# Substitutions in a nanobody designed against a Bacillota putative Se/S carrier protein-like domain

The target is a putative Se/S carrier protein-like domain-containing protein from Bacillota.

Target sequence: MKYTVVFHTQSGAIKFDSKMQKMKIPCLLQPVPRKLSSSCGICVRLTYAEDVKALMEPEIERIYRDVSSNEYELMYENE

Starting nanobody (VHH), numbered sequentially rather than by an antibody scheme: EVQLLESGGGEVQPGGSLRLSCAASGFTVSENMMSWYRQAPGKQREWVSTITIVSYTSYAESVKGRFTISRDNAKNTLYLQMSSLRAEDTAVYYCATPDEDDYGGSEDGPGYWGQGTLVTVKP

Predicted starting complex, target first:
Amino acid sequence: MKYTVVFHTQSGAIKFDSKMQKMKIPCLLQPVPRKLSSSCGICVRLTYAEDVKALMEPEIERIYRDVSSNEYELMYENE
Amino acid sequence: EVQLLESGGGEVQPGGSLRLSCAASGFTVSENMMSWYRQAPGKQREWVSTITIVSYTSYAESVKGRFTISRDNAKNTLYLQMSSLRAEDTAVYYCATPDEDDYGGSEDGPGYWGQGTLVTVKP
Repeated sequence: MKYTVVFHTQSGAIKFDSKMQKMKIPCLLQPVPRKLSSSCGICVRLTYAEDVKALMEPEIERIYRDVSSNEYELMYENE
Repeated sequence: EVQLLESGGGEVQPGGSLRLSCAASGFTVSENMMSWYRQAPGKQREWVSTITIVSYTSYAESVKGRFTISRDNAKNTLYLQMSSLRAEDTAVYYCATPDEDDYGGSEDGPGYWGQGTLVTVKP
């Protein structure tokens, strides 16, 4: 499945992107899509076959599932 | 006060190369996330490439391996080196940055945009 992960900080996004690349999980760091918002304006888009909750970290603000072009479903949110 | 001015667009044959420039004023390019977007006629604007403040770079899949984002801190200028150009790369190209005092994303994307520069790849 495809997901869009938004972060509290840009450094959190960069660290996550680097971790996904090291784990060989397909991912792409880019600006947050126009329909979404985040505290830092940057997100990581990824393809992950397992339960994405396992990837939650304190620096993640929210995880969305990519439902279709320009449509997102909120999956998880840090308090 | 923030201004972004794109240049370097033009007509090019397939397989050709162009370098786009984005001269910035009112902020420091090296201290901000900078992005390139493009919009083809009748299509939605799409993200092309991003460079972060630590020079971490990222590219849309459609341009990866053909385009290179960079900057020249002395000139306060962002660049996009485009090579192996294709007809589908025809678009108006924009540089963009978020509002410096508000790092939150917006519904419309980054807060500041240039006026754009046209790239036309002829058959």

All structures and binding effects described here are computed predictions, and none has been measured.

Step 1. The starting design receives Y56R, S58Y, Y103F and D108E. In its CDR2, Tyr56 lies against target Ile14, Asp17 and Leu29 and hydrogen-bonds to Asp17 and Gln21, while Ser58 bonds to the target's Leu29 backbone. In CDR3, Tyr103 rests on target Cys40 and Asp108 grazes target Arg34. The variant underperforms in silico and is dropped. It cannot be placed reliably on the target, so its contacts are unknown; disrupted CDR2 hydrogen bonds are one possible cause.

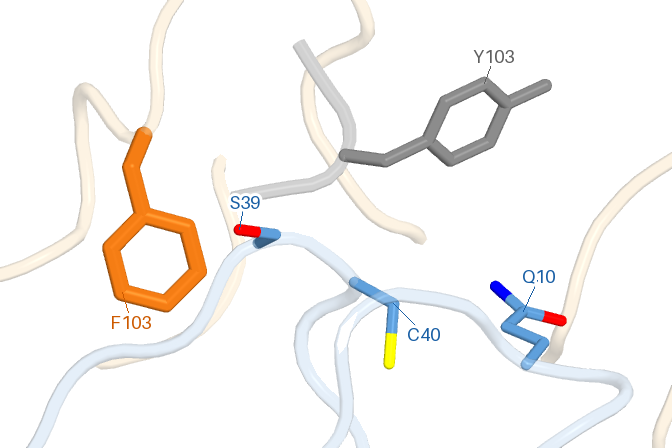
Y103F, with the variant overlaid on the earlier pose, showing the old side chain in gray, the new one in orange and target Gln10, Ser39 and Cys40 in blue. The close-ups each come from a single predicted structure, whose polar contacts are dashed; the discussion ignores those that don't recur across predictions.

Step 2. M33Y and D108I are applied to the starting design, where Met33 of CDR1 contacts target Ile42 and Asp108 lightly touches target Arg34. The pair is predicted to improve binding, and this variant becomes the current lead. Tyr33 covers target Pro31, Gly41 and Ile42 and hydrogen-bonds to the Gly41 backbone, while binder Asn32 gains a bond to target Gln10. Ile108 remains marginal, so the ring's broader contact is a plausible explanation, although neither substitution is tested alone.

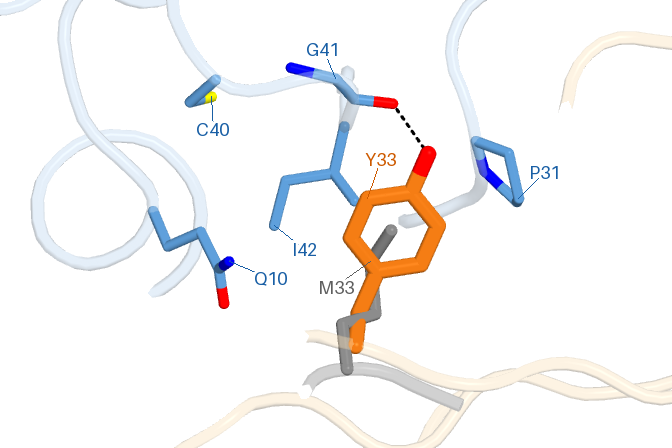
M33Y with target Gln10, Pro31, Gly41 and Ile42.

Step 3. The substitutions are Y56L, Y103F and E107P. In the current lead, Tyr56 hydrogen-bonds to Asp17, Ser18 and Gln21 on the target helix, Tyr103 lies along target Ser39, Cys40 and Gly41, and the Glu107 backbone bonds to target Arg34. Predicted binding falls sharply, and no dependable model of the complex emerges. Both tyrosines lose their hydroxyl groups and proline restricts the CDR3 backbone, any of which could contribute.

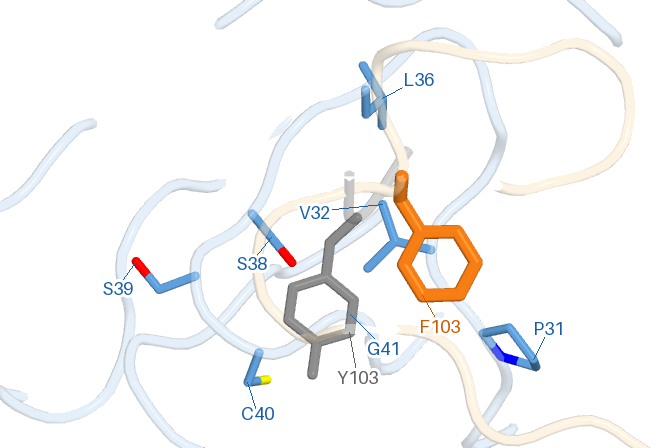
Y103F among target residues including Ser38, Ser39, Cys40 and Gly41.

Step 4. Y56R is combined with G104A, G105R and G109S. Tyr56 faces the target helix, Gly105 forms backbone-to-backbone hydrogen bonds with target Arg34 and Leu36, and Gly104 and Gly109 skim the same target loop. The variant underperforms by a wide margin in silico, with its binding position unresolved. Glycine permits close approaches and backbone angles that other residues disfavor, so CDR3 may no longer fit, though the loss of Tyr56 could matter as much.

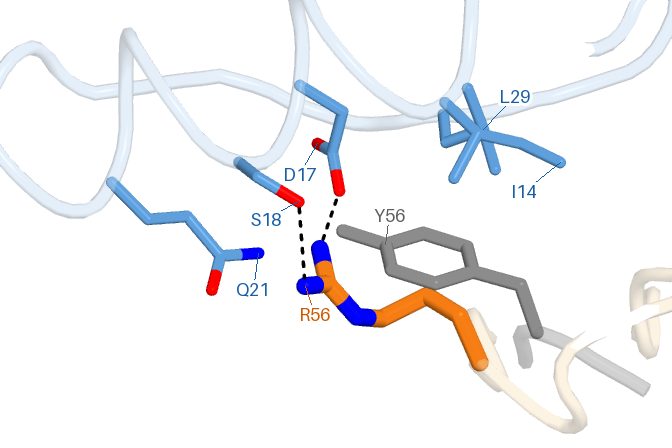
Y56R beside target Ile14, Asp17, Ser18, Gln21 and Leu29.

Step 5. This step makes Y33F, I53F, Y56W and E107D. Tyr33 hydrogen-bonds to target Gly41, Ile53 contacts target Gln10, Tyr56 spans target Ile14, Asp17 and Leu29, and the Glu107 backbone bonds to target Arg34. The set is predicted to impair binding severely and yields no trustworthy placement. Although each residue keeps its broad chemical class, Phe33 lacks a hydroxyl, and the larger groups at positions 53 and 56 may crowd the target helix.

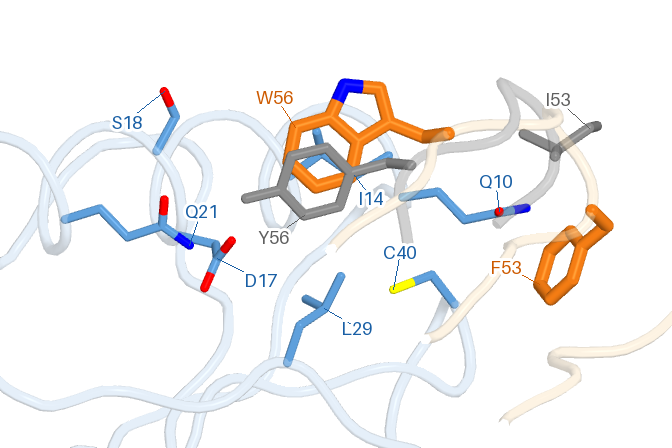
Y56W and I53F with target Gln10, Ile14, Asp17, Gln21 and Leu29.

Step 6. N32F, Y56D, Y103D and S106Y alter residues that meet, respectively, the target's Gln10, its helix around Asp17, its loop around Cys40 and, faintly, its Arg34. A large loss of binding is predicted, and the new contacts cannot be established. Aspartate offers little of the surface that either tyrosine provides, and at position 56 it could also be repelled by target Asp17.

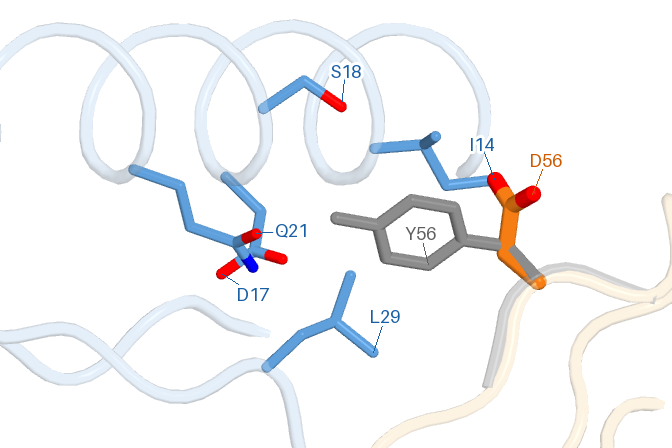
Y56D, overlaid on the earlier pose, near target Ile14, Asp17, Ser18 and Gln21.

Step 7. The current lead receives T52D, Y56R, Y103I and S106H. Thr52 and Tyr56 both lean on target Ile14, Tyr103 covers target Ser39 through Gly41, and Ser106 brushes target Arg34. In silico the variant underperforms badly and has no well-defined bound arrangement. Placing charges beside the hydrophobic Ile14 while removing two aromatic rings is a plausible cause, but these effects cannot be separated.

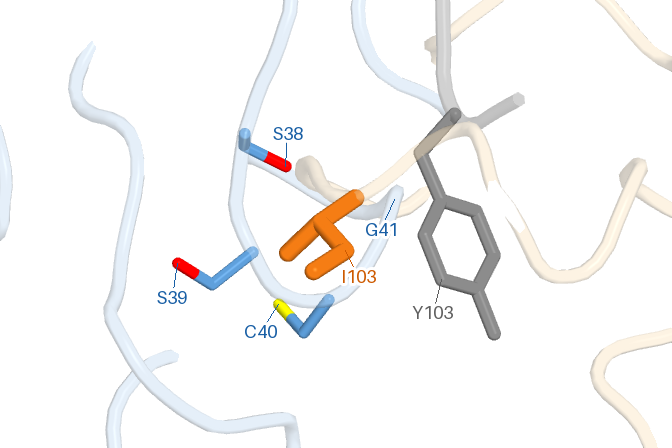
Y103I, overlaid on the earlier pose, with target Ser38, Ser39, Cys40 and Gly41.

Step 8. S35V, I53F and S58K are introduced together. Ser35 just reaches target Pro31, Ile53 rests against target Gln10, and Ser58 hydrogen-bonds to the backbone of target Leu29. They are predicted to impair binding greatly, leaving the nanobody's position uncertain even though Tyr56 is retained. A long lysine may not fit where serine approaches the target strand, and Phe53, also present in step 5, may be too bulky.

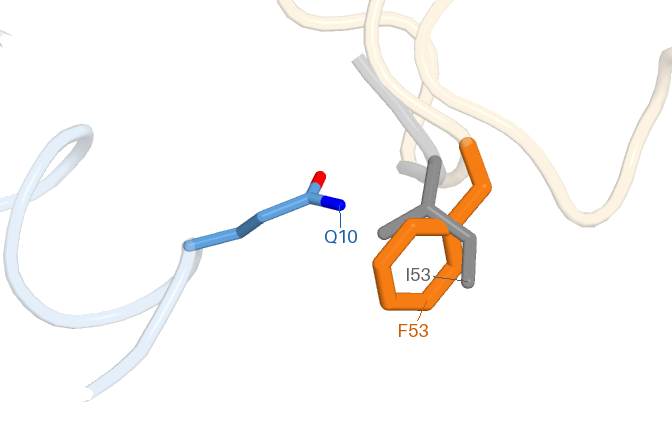
I53F, overlaid on the earlier pose, next to target Gln10.

Step 9. The substitutions are Y33I, S106G, E107D and I108D. Tyr33 contacts target Pro31, Gly41 and Ile42, and the other three residues border target Arg34, with Glu107 bonding through its backbone. The variant underperforms the current lead in silico. Ile33 meets target Gln10, Gly41 and Ile42, and Gly106 gains a backbone bond to Arg34, but the hydrogen bonds from binder positions 32, 33 and 107 disappear. These losses may outweigh the gain, and neither new aspartate forms a salt bridge with Arg34.

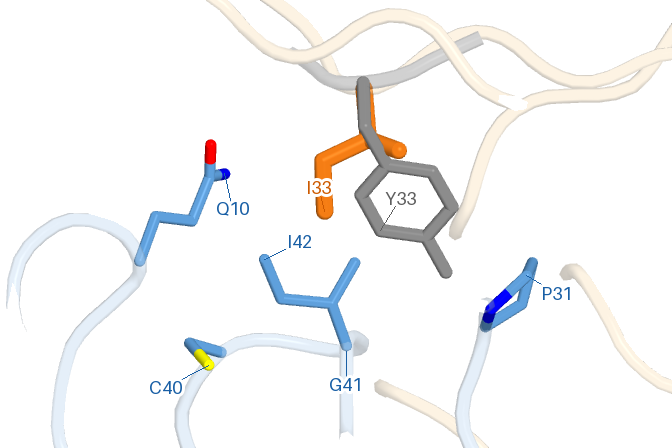
Y33I with target Gln10, Pro31, Gly41 and Ile42.

Step 10. Y33I and S106G are now paired with N32A. In the current lead, Asn32 and Tyr33 hydrogen-bond to target Gln10 and Gly41, respectively, and Ser106 sits at the edge of target Arg34. Modelled binding is far poorer, and the complex is too uncertain to interpret. Comparison with step 9 casts suspicion on Ala32. That variant also lacks the Gln10 bond, however, so the bond alone does not explain the difference.

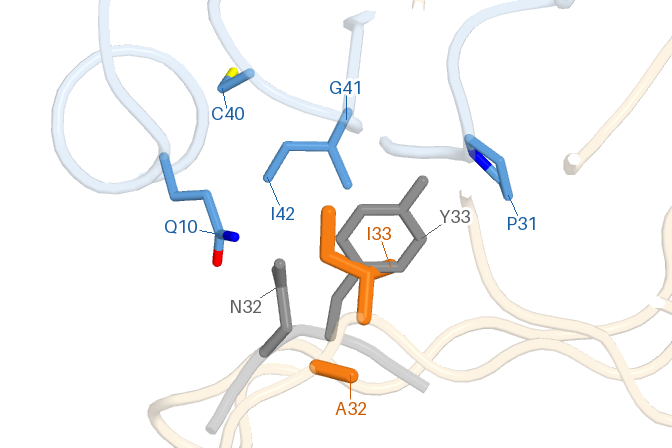
Y33I and N32A near target Gln10, Pro31, Cys40, Gly41 and Ile42.

Step 11. Y33I and S106G are next paired with T52I. Thr52 contacts only target Ile14, while Tyr33 bonds to target Gly41 and Ser106 grazes target Arg34. This variant outperforms the step 2 design in silico and replaces it as the current lead. Ile52 reaches target Gln10, Ile14, Leu29 and Ile42, and neighboring Ile53 gains target Ser11 and Ile14. Ile33 stays against target Gly41 and Ile42 without a hydrogen bond; Asn32 again loses target Gln10, and Tyr103 loses target Ser39. Because steps 9 and 10 share the other two substitutions, T52I is the likeliest source of the gain, probably by filling a largely hydrophobic patch better than threonine.

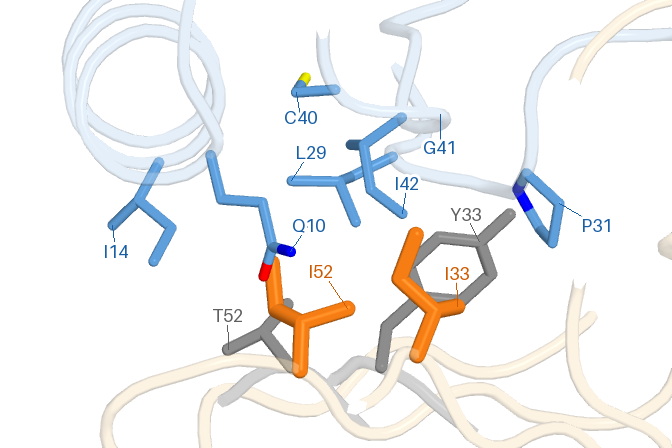
Y33I and T52I with target Gln10, Ile14, Leu29, Gly41 and Ile42.

Step 12. S55N, P98N, E100G and P110V change peripheral positions: Ser55, Pro98 and Glu100 have no persistent target contact, and Pro110 only skims target Arg34. The set is predicted to improve binding, and all four substitutions are carried forward. Asn98 lightly touches target Pro31 and Gly41, Val110 still skims Arg34, and Asn55 and Gly100 make no lasting contact. These contacts do not explain the gain. Removing two prolines and adding a glycine might let CDR3 settle more easily.

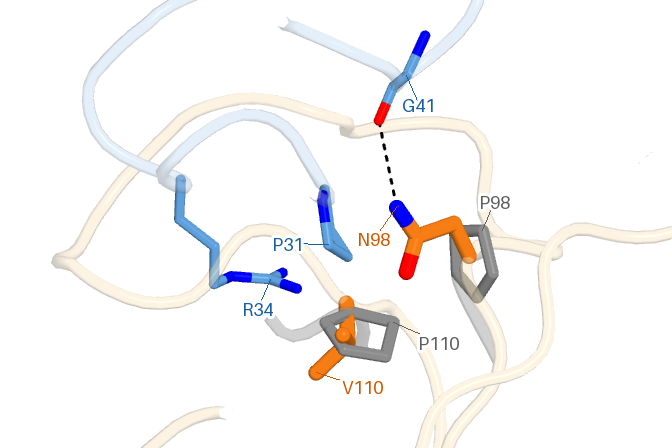
P98N and P110V with target Pro31, Arg34 and Gly41.

Step 13. I52V accompanies N98P, E107P and V110P. Ile52 contacts target Gln10, Ile14, Leu29 and Ile42, whereas the three CDR3 residues make only glancing contacts, including those with target Pro31 and Arg34. The variant underperforms in silico. Val52 retains Ile14 and Ile42 but no longer reaches Gln10 or Leu29, and binder Ile53 loses target Ser11. The shorter side chain probably underfills the patch, although the prolines may also constrain CDR3 unfavorably.

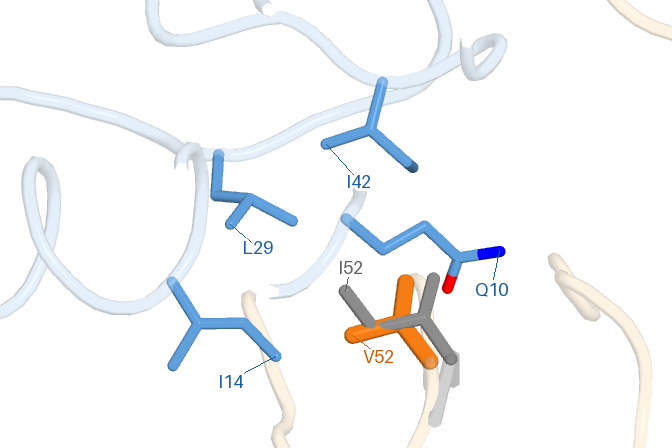
I52V with target Gln10, Ile14, Leu29 and Ile42.

Step 14. The substitutions are I52F, I53L, G106Y and V110L. Ile52 occupies the hydrophobic patch, Ile53 lies on target Gln10, Ser11 and Ile14, Gly106 now bonds backbone to backbone with target Arg34, and Val110 grazes that residue. Binding is predicted to be much weaker, with no credible bound geometry. Phenylalanine may overfill the space that valine appears to underfill, and tyrosine at position 106 could distort CDR3.

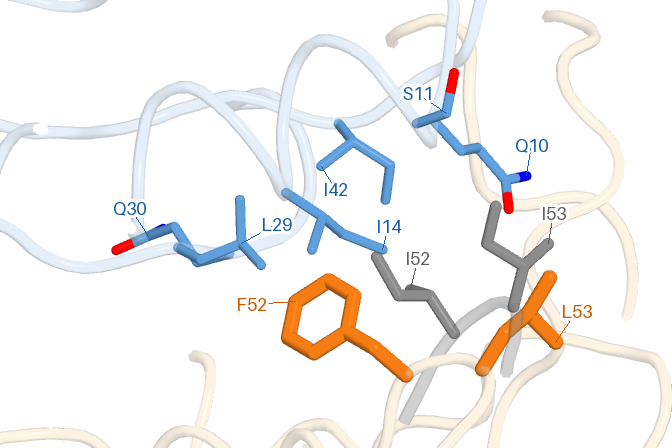
I52F and I53L with target Gln10, Ser11, Ile14, Leu29 and Ile42.

Step 15. I53G is combined with G106D, E107N and G109D. Ile53 rests on the target helix, Gly106 and Gly109 bond to the backbones of target Arg34 and Val32, respectively, and Glu107 brushes target Pro33, Arg34 and Ser69. The variant underperforms heavily in silico. Asp109 lies against Arg34, but both backbone bonds vanish and Gly53 and Asn107 disengage. Binder Thr50 and Ile52 also lose target Pro31 and Leu29, respectively. Acidic side chains near Arg34 apparently cannot compensate for lost backbone pairing and hydrophobic contact.

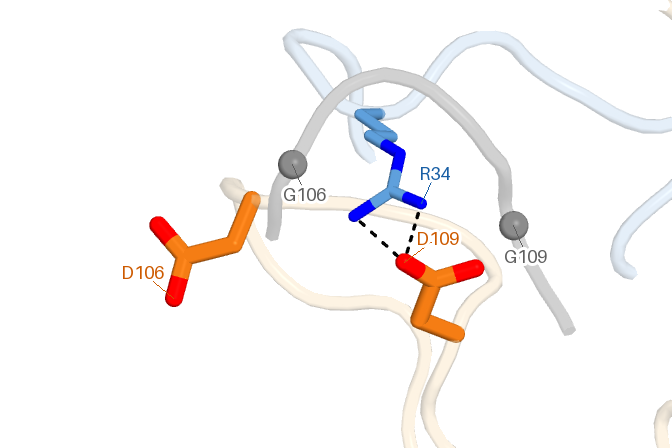
G106D and G109D near target Arg34, with the old binder overlaid on the new pose.

Step 16. This step makes T50A, S58D, G105E and E107K. Thr50 contacts target Pro31, Ser58 and Gly105 hydrogen-bond to target Leu29 and Arg34, respectively, and Glu107 lies at the rim near Arg34. The set is predicted to impair binding strongly, and the variant cannot be positioned with confidence. As in steps 4 and 8, a larger, charged residue at position 105 or 58 may obstruct a close approach to the target backbone.

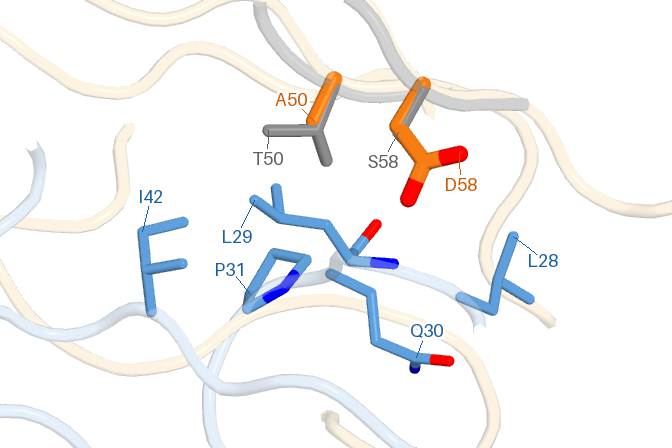
S58D and T50A, overlaid on the earlier pose, with target Leu28, Leu29, Gln30 and Pro31.

Step 17. Y56K and V110E are applied to the current lead, in which Tyr56 covers target Ile14 and Leu29 and hydrogen-bonds to Asp17, and Val110 skims target Arg34. Predicted binding declines. Lys56 keeps Ile14 and Leu29 and forms a salt bridge with Asp17, but Glu110 has no steady partner, and binder Ile52 and Ile53 lose target Gln10 and Ser11, respectively. The tyrosine ring may seat CDR2 better than a flexible lysine does, though V110E could share responsibility.

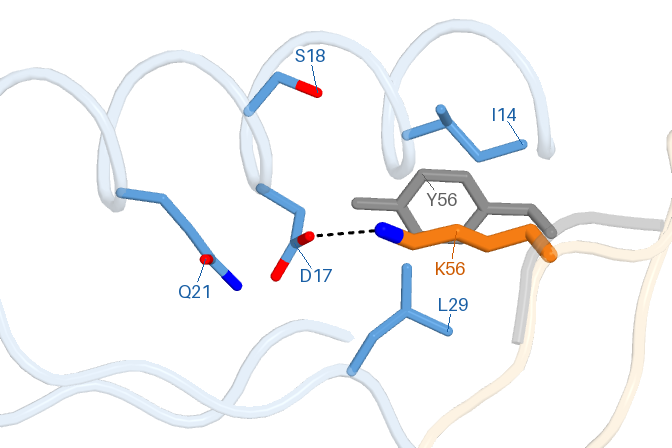
Y56K with target Ile14, Asp17, Ser18, Gln21 and Leu29.

Step 18. V29F and G111A replace residues in CDR1 and CDR3 that make no sustained contact with the target. The variant underperforms the current lead in silico. Neither Phe29 nor Ala111 engages the target, so contacts offer no explanation; an indirect effect on the nanobody's loop shapes is possible.

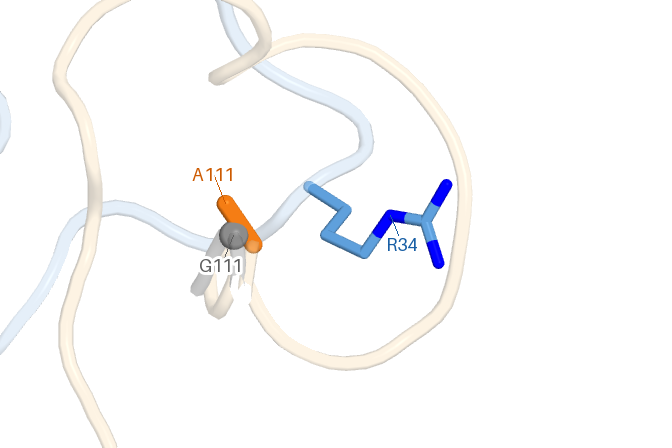
G111A with target Arg34.

The best design overall is the lead from step 12, which carries M33I, T52I, S55N, P98N, E100G, S106G, D108I and P110V relative to the start. It far outperforms the starting nanobody in silico, and its interface is predicted with moderate confidence.

Final sequence: EVQLLESGGGEVQPGGSLRLSCAASGFTVSENIMSWYRQAPGKQREWVSTIIIVNYTSYAESVKGRFTISRDNAKNTLYLQMSSLRAEDTAVYYCATNDGDDYGGGEIGVGYWGQGTLVTVKP

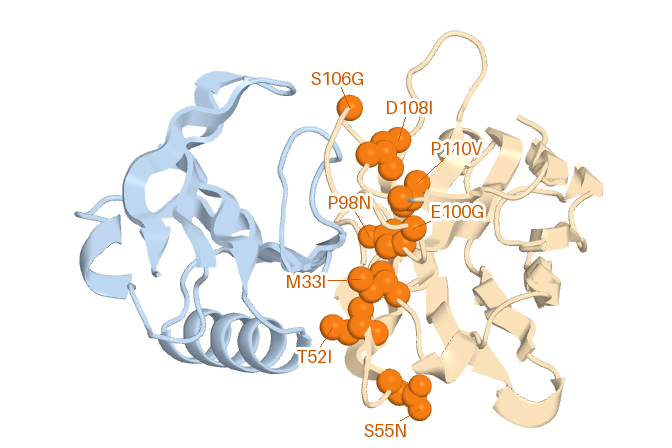
The final complex, with the target in pale blue, the binder in pale orange and the side chains that differ from the start as orange spheres.

The predictions favor a binder whose CDR2 covers the hydrophobic surface formed by target Ile14, Leu29 and Ile42. Isoleucine appears the best fit among the residues tried at position 52, with Ile53 against the target helix and Tyr56 supplying both a ring and a hydrogen bond to target Asp17. Along the target strand, a small, polar Ser58 bonds to the Leu29 backbone, Thr50 meets target Pro31, and framework Trp47 lies on target Leu28, Gln30 and Pro31. Position 33 can cover target Gly41 and Ile42 with tyrosine or, alongside Ile52, with isoleucine.

In CDR3, the predictions favor Tyr103 against target Gly41 and glycines at positions 105, 106 and 109, whose backbones pair with target Arg34 and Val32. They disfavor variants that replace Tyr56 or Tyr103, put phenylalanine at 52 or 53, place a charge at 52 or 58, enlarge those glycines or add prolines to CDR3. Variants with new acidic residues near target Arg34 show no predicted benefit either. Because every step changes several residues, these preferences are inferred from combinations and remain tentative for any single position.